Biochemist: The target is a DUF2703 domain-containing protein from Desulfobacca acetoxidans.

Target sequence: MKQVKTIKITWERLVDDKGETCDRCRDTEIELDKAVRFLEKSLAPGGVHFSVEKRGLNFAEFSQDPSRSNRLWIDGRPLEKWVRAEVGQSPCWGPCQGAECRTLEVNGTIHETIPAELIIKAGLLAVQRQVKKLSGKHP

Starting binder: LLEVFLRAYGLRAQVKASLDDGYVDVYIYDANGDEVVRVRFSAREFLEDTDEVDIELMLEIFRYLERQQ

Backbone model:
């Protein structure tokens, strides 16, 4: 019997009044789309699917907390918690106007763009957690 | 999940234990029988951290597929 499970991925980033983002967010969207395609193809035969919500921040929201931009949640948990990354900051340009924008540090490597591999890893970890919950084993 | 994943990409896995060094090698082959991924795990990782092994294998296959594009 097929088990249908949908894992929600939410991505939030600064979007200006023209609908544009900075380079690192643009590149992250490419990586996110790539990761979701891989995850969907890999796991759909097993009844696991992914839904993606891309949310925009306006400049007022961004100015209050620039670290909210380029943030990912998978199954309600921040990406950095899934992959044990440290959140940092670095200057970014374009719509961000030199603000200190979010970075992720993993194993000594600082990522301004979130690479597809990290998103895939987090997605797989989220699936494993859901499978364990559904089986009822080792609660 | 690894089995579902391998089937989705037409891949097959073979596991080979190295008794002398306490390692397990996992080989991934395509439909033509060509080796496309090889990953070594310690025997402890392979036997005790099965979920992590599966994830690492899936990530290595992702890296391989990226090189093909």
């Amino acid at each position: 019997m097929k088990q249908v499970k949908t894992i929600k991925i939410t991505w939030e980033r600064l979007v200006d009044d023209k609908g544009e983002t900075c380079d690192r967010c643009r590149d992250t969207e490419i990586e996110l789309d790539k990761a979701v395609r891989f995850l969907e193809k890999s796991l759909a035969p097993g009844g696991v699917h992914f839904s993606v919500e891309k949310r925009g921040l306006n400049f007022a929201e961004f100015s209050q907390d620039p670290s909210r931009s380029n943030r990912l949640w998978i199954d309600g948990r921040p990406l950095e918690k899934w992959v044990r990354a440290e959140v940092g900051q670095s200057p970014c340009w374009g719509p961000c106007q030199g603000a200190e924008c979010r970075t992720l540090e993993v194993n000594g490597t600082i990522h301004e763009t979130i690479p597809a591999e990290l998103i895939i890893k987090a997605g797989l970890l989220a699936v494993q957690r859901q499978v364990k919950k559904l089986s009822g084993k080792h609660p | 999940l690894l089995e579902v994943f391998l089937r989705a990409y037409g891949l097959r896995a073979q596991v080979k234990a190295s008794l002398d060094d306490g390692y397990v090698d996992v080989y991934i082959y395509d439909a033509n029988g060509d080796e496309v991924v090889r990953v070594r795990f310690s025997a402890r990782e392979f036997l005790e951290d099965t979920d992590e092994v599966d994830i690492e294998l899936m990530l290595e296959i992702f890296r391989y597929l990226e090189r093909q594009q």

Structural biologist: All the structures and binding effects here are predicted, not measured.

Biochemist: What does A to S at binder position 8 do?

Structural biologist: A8, in the first helix, rests against target S42. The mutant scores level with the starting design, which remains the baseline. Serine keeps the contact and hydrogen-bonds to the S42 backbone, apparently for no net gain.

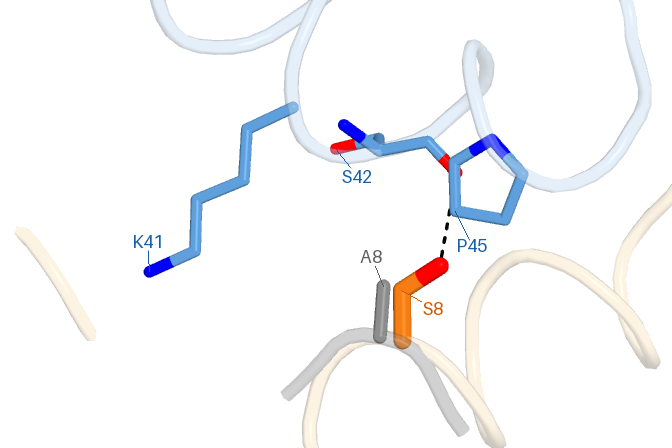
A to S at position 8 near target K41, S42 and P45, with the old side chain gray, the new one orange and target residues blue. In every panel, a dashed line is a polar contact in that particular model; the description keeps to bonds found in a majority of the models.

Biochemist: What about L to K at position 1 with F to M at 62?

Structural biologist: L1, in the opening loop, touches target V127, while F62, in the third helix, lies against target K34, F38, A116, E117 and I120. This mutant scores far below the baseline, with no reliable placement on the target. A charge beside valine or the loss of a broad ring could be responsible.

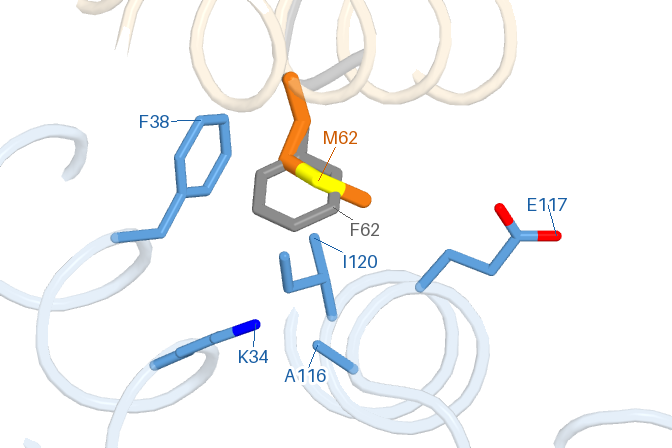
F to M at position 62, with target K34, F38, A116, E117 and I120.

Biochemist: And Y to H at position 9, plus D to I at 51?

Structural biologist: Y9 contacts target F38, K41 and S42, hydrogen-bonding to the serine. D51, in the third helix, has a backbone hydrogen bond with target Q128 and a salt bridge with K132. The pair scores above the baseline and replaces it. Histidine preserves tyrosine's contacts, while isoleucine only leans on Q128. The contacts don't explain the gain, and neither mutation can be credited alone.

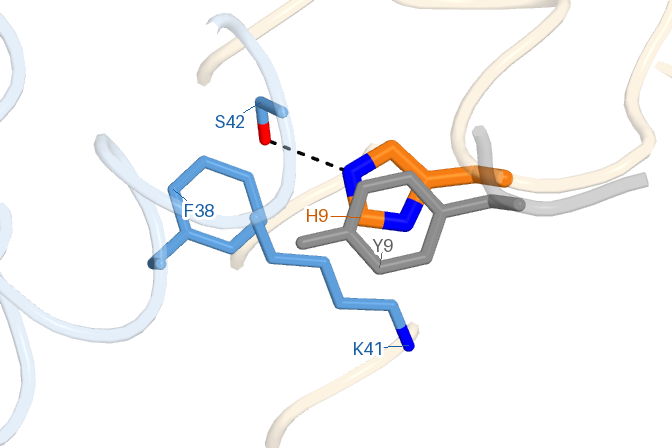
Y to H at position 9, with target F38, K41 and S42.

Biochemist: How does L to P at position 1 fare with L to F at 59?

Structural biologist: L1 now touches target L43, V127 and Q128, and L59, in the third helix, meets target I120 and K121. The result is far below the baseline, and the binding arrangement becomes uncertain. Proline may constrain the chain's start, or phenylalanine may crowd its neighbors.

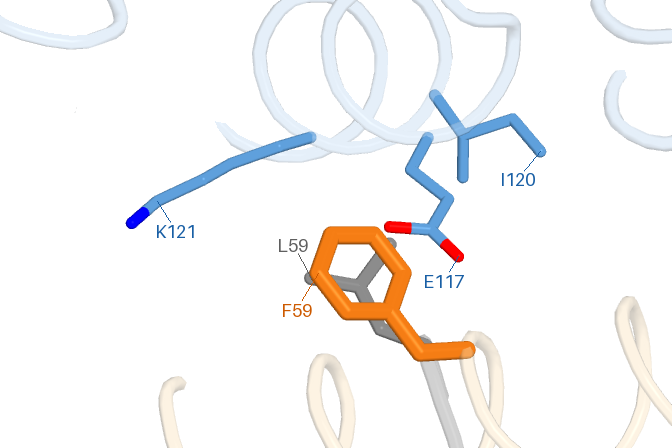
L to F at position 59, with target E117, I120 and K121.

Biochemist: Take I to Y at position 55 and F to L at 62.

Structural biologist: I55, also in the third helix, sits on target L124 and L125, and F62 covers the patch around target F38 and I120. The mutant scores far below the baseline and has no dependable docking. Leucine may be a poor substitute for a flat ring, though tyrosine's bulk at 55 is equally suspect.

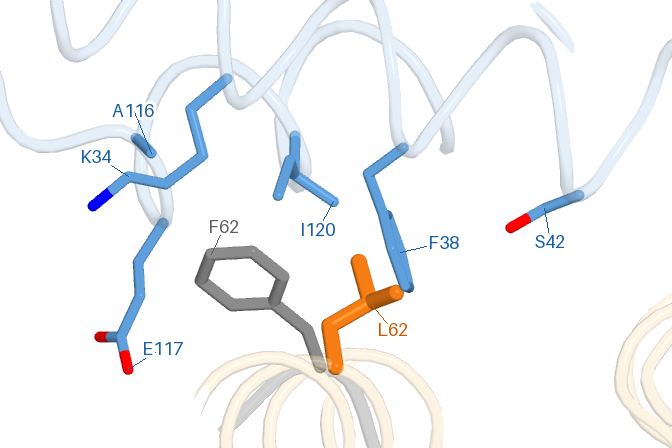
F to L at position 62, overlaid on the earlier design's pose, with target K34, F38, A116, E117 and I120.

Biochemist: What happens with I to A at position 51?

Structural biologist: I51 touches only target Q128. Alanine scores above the baseline and is carried forward. The backbone hydrogen bond to Q128 returns, and binder I55 reaches that residue again. Removing a side chain that branches close to the backbone probably lets the helix settle more comfortably.

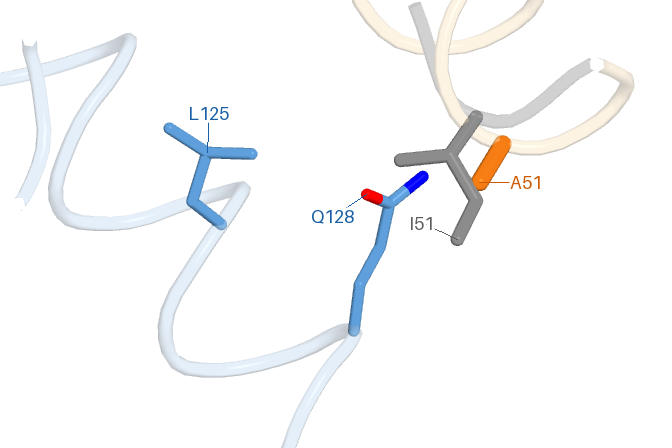
I to A at position 51, with target L125 and Q128.

Biochemist: And I to V at position 55, alongside F to Y at 62?

Structural biologist: I55 contacts target L124, L125 and Q128, while F62 contacts target K34, F38, E117 and I120. The mutant scores about even with the baseline, which stays. Valine gives up Q128 and tyrosine gives up K34, but both retain their hydrophobic partners, which may be what matters.

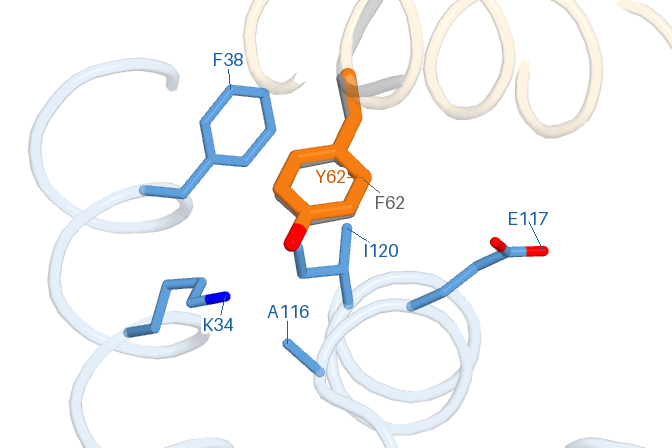
F to Y at position 62, with target K34, F38, A116, E117 and I120.

Biochemist: Suppose we have D to Y at position 54 and I to Y at 55.

Structural biologist: D54 only grazes target Q128, while its neighbor I55 lies on that residue and the two leucines. Together the mutations score far below the baseline. Y54 just brushes target L43, Y55 trades its former partners for target K121, and binder L1 loses L43 and V127. The added bulk seems to displace the binder from the hydrophobic surface.

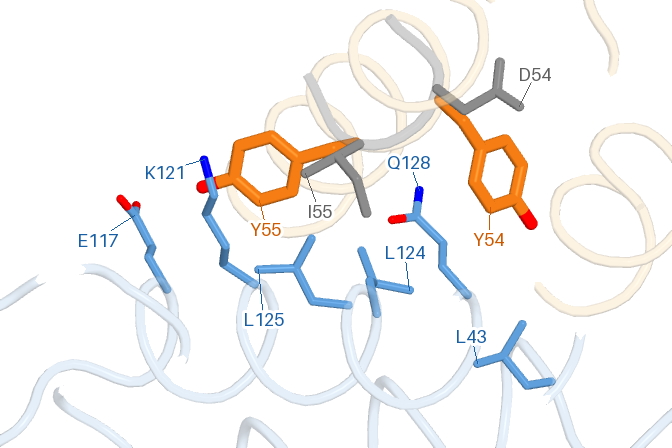
D to Y at position 54 and I to Y at 55, with target L43, K121, L124, L125 and Q128.

Biochemist: What of A to E at position 51 with E to Q at 66?

Structural biologist: A51 has the backbone hydrogen bond to target Q128, and E66, late in the third helix, pairs with target K34. The score is comparable, so the baseline holds. E51 keeps the hydrogen bond and adds a salt bridge to target K132, while Q66 hardly reaches K34. The changes may cancel, or both bridges may count for little.

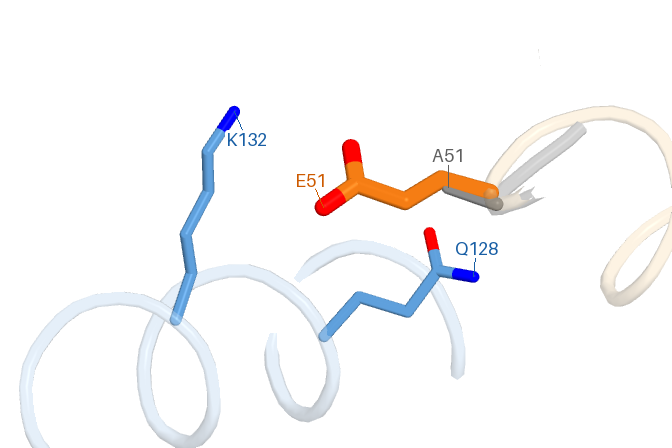
A to E at position 51, with target Q128 and K132.

Biochemist: Consider F to L at position 62 with L to A at 65.

Structural biologist: F62 lies against target K34, F38, E117 and I120, whereas L65 only skims F38. This one scores far below the baseline, without a trustworthy binding position. Every mutant so far lacking a ring at 62 has done likewise, suggesting the patch needs one, although each carries another mutation.

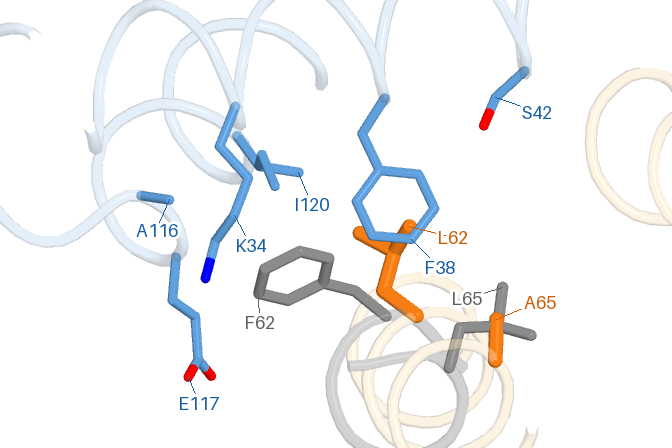
F to L at position 62 and L to A at 65, with target K34, F38, E117 and I120.

Biochemist: And L to F at position 47, with F to Y at 62?

Structural biologist: L47, in the second helix, has no consistent target contact, and F62 occupies the same patch as before. Scoring above the baseline, this mutant takes its place. F47 stays off the target, Y62 keeps F38, E117 and I120, and binder L65 closes onto F38. F47 might improve the binder's own packing, but its effect isn't isolated.

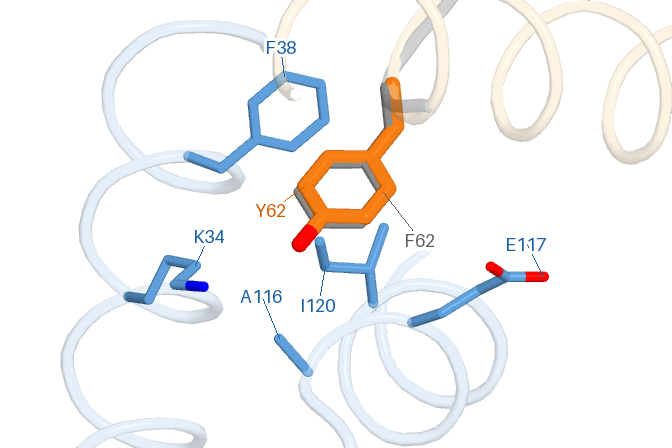
F to Y at position 62, with target K34, F38, A116, E117 and I120.

Biochemist: How about I to V at position 28 and M to E at 58?

Structural biologist: I28, in the second strand, makes no lasting contact with the target, and M58, in the third helix, touches target L124. The mutant scores on a par with the baseline and isn't kept. Glutamate still meets L124, perhaps through the carbons of its side chain. Binder A51 loses its hydrogen bond, so that bond appears dispensable.

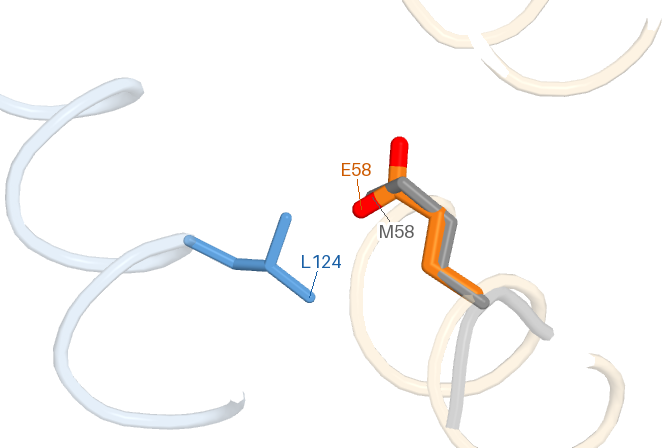
M to E at position 58, with target L124.

Biochemist: What comes of H to N at position 9 plus I to V at 55?

Structural biologist: H9 rests on target F38, K41 and S42, with a hydrogen bond to S42, and I55 spans target L124, L125 and Q128. The pair scores below the baseline. Asparagine hydrogen-bonds to K41 and S42 but loses the ring's packing, and valine again misses Q128. Since V55 was tolerated earlier, the missing ring is the likelier cause.

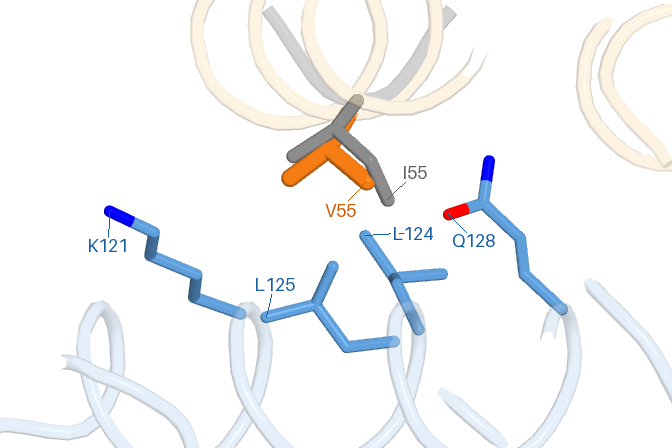
I to V at position 55, with target K121, L124, L125 and Q128.

Biochemist: What does E to Q at position 66 do alone?

Structural biologist: E66 forms the salt bridge with target K34. The mutant scores essentially the same, leaving the baseline in place. Glutamine makes only glancing contact with the lysine, so the bridge seems to add little predicted affinity, as is common for exposed charge pairs.

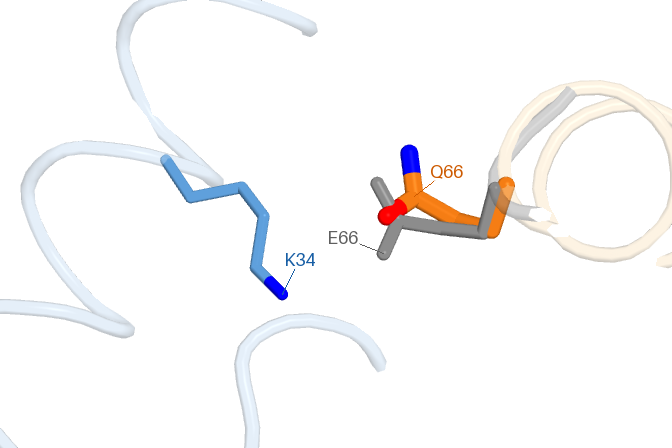
E to Q at position 66, with target K34.

Biochemist: And L to V at position 1, with Y to H at 62?

Structural biologist: L1 touches target L43 and V127, and Y62 touches target F38, E117 and I120. The mutant scores above the baseline and becomes the new one. V1 contacts V127, Q128 and V131, while H62 keeps a ring against F38 and I120. Binder V4, F5 and A8 gain target L43, L124 and P45, respectively. Closer seating of the first helix may explain the gain, whichever mutation causes it.

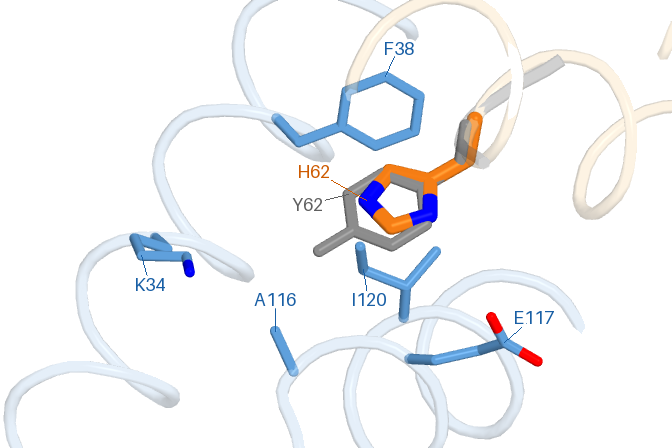
Y to H at position 62, with target K34, F38, A116, E117 and I120.

Biochemist: Take V to Q at position 1 and A to W at 8.

Structural biologist: V1 sits by target V127, Q128 and V131, and A8 by target S42 and P45. The score falls far below the baseline. Glutamine finds no stable partner, tryptophan retains only P45, and binder V4 and F5 lose contacts. A polar residue may suit the valines poorly, and tryptophan may wedge the helix away.

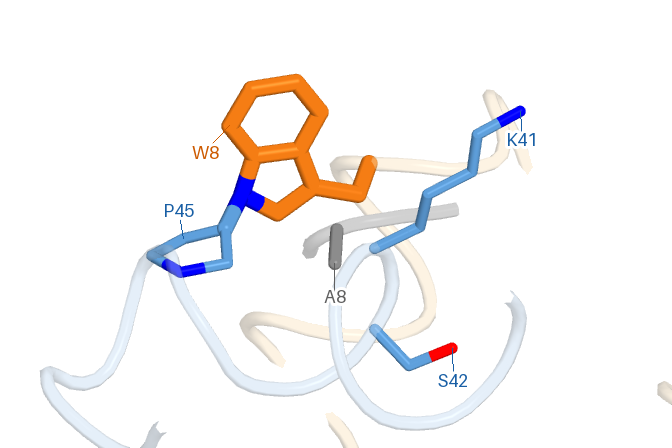
A to W at position 8, with target K41, S42 and P45.

Biochemist: What about V to M at position 1 with H to Y at 62?

Structural biologist: V1 has those same partners, and H62 lies on target F38 and I120. This mutant scores level with the baseline, which is retained. Methionine reaches target L43, L124, V127 and Q128, and tyrosine regains E117, while the first helix loses its recently added contacts. Different combinations of a nonpolar chain and a ring seem to serve similarly.

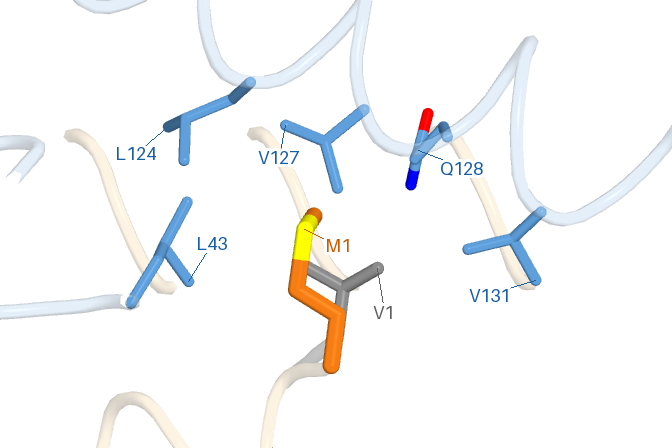
V to M at position 1, with target L43, L124, V127, Q128 and V131.

Biochemist: And L to D at position 59, with R to N at 63?

Structural biologist: L59 lies along target K121, and R63, a helical turn later, forms a salt bridge with target E117. The mutant scores far below the baseline, with no convincing bound arrangement. Both replacements are short, polar and less favorable in helices, and losing leucine's packing or arginine's charge could also contribute.

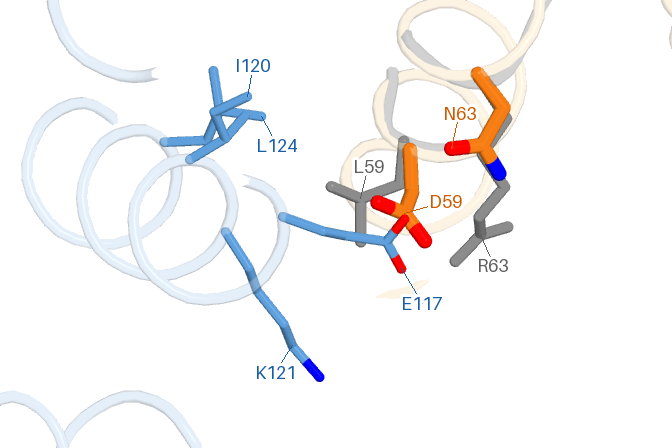
L to D at position 59 and R to N at 63, overlaid on the earlier design's pose, with target E117, I120, K121 and L124.

Biochemist: How does V to W at position 1 fare with V to P at 4?

Structural biologist: V1 meets target V127, Q128 and V131, and V4, in the first helix, meets target L43 and G46. They score far below the baseline. Neither replacement holds a steady target contact, and binder A8 loses target S42 and P45. Tryptophan may be too large, and proline may distort the helix.

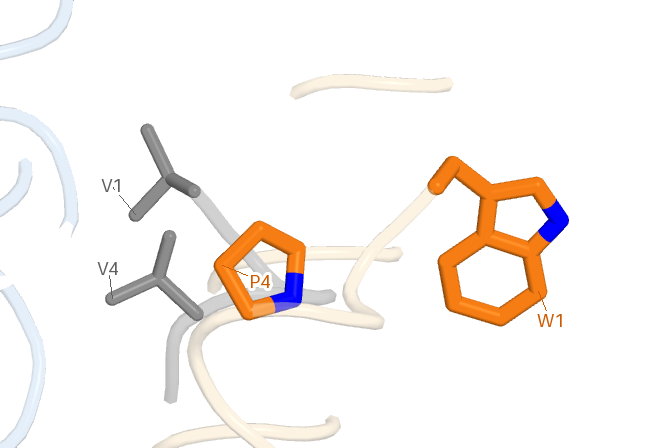
V to W at position 1 and V to P at 4, with the old binder overlaid on the new pose and no target residue near enough to draw.

Biochemist: Which design is best overall, and what does this target want?

Structural biologist: The best carries V1, H9, F47, A51 and H62. It scores far above the start, with a confidently predicted interface.

Final binder: VLEVFLRAHGLRAQVKASLDDGYVDVYIYDANGDEVVRVRFSAREFFEDTAEVDIELMLEIHRYLERQQ

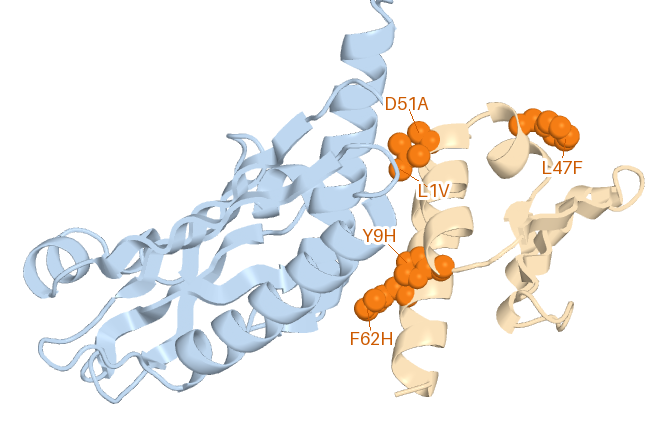
The final complex, with the target pale blue, the binder pale orange and side chains that differ from the start as orange spheres.

Structural biologist: The predictions favor two binder helices covering the target's hydrophobic patches, though paired mutations leave many individual preferences inferred. At the chain's start, they favor valine, leucine or methionine at position 1 against target V127. In the first helix, V4 and the unvaried F5 cover the area around target F38, S42 and L43. Position 8 suits a small residue, and 9 suits a ring that can hydrogen-bond to target S42.

In the third helix, they favor alanine or glutamate over isoleucine at 51, a compact branched residue at 55 on target L124 and L125, leucine at 59, and histidine, tyrosine or phenylalanine at 62 against target F38 and I120. Position 58 accepts glutamate. Salt bridges to target K34 and K132 appear optional, while binder R63's bridge to target E117 is prudent to keep.

The predictions argue against losing the ring at 9 or 62, adding bulk at 8, 55 or 59, and placing short polar residues at 59 and 63. They also disfavor proline near the chain's start and a polar or very large side chain at position 1.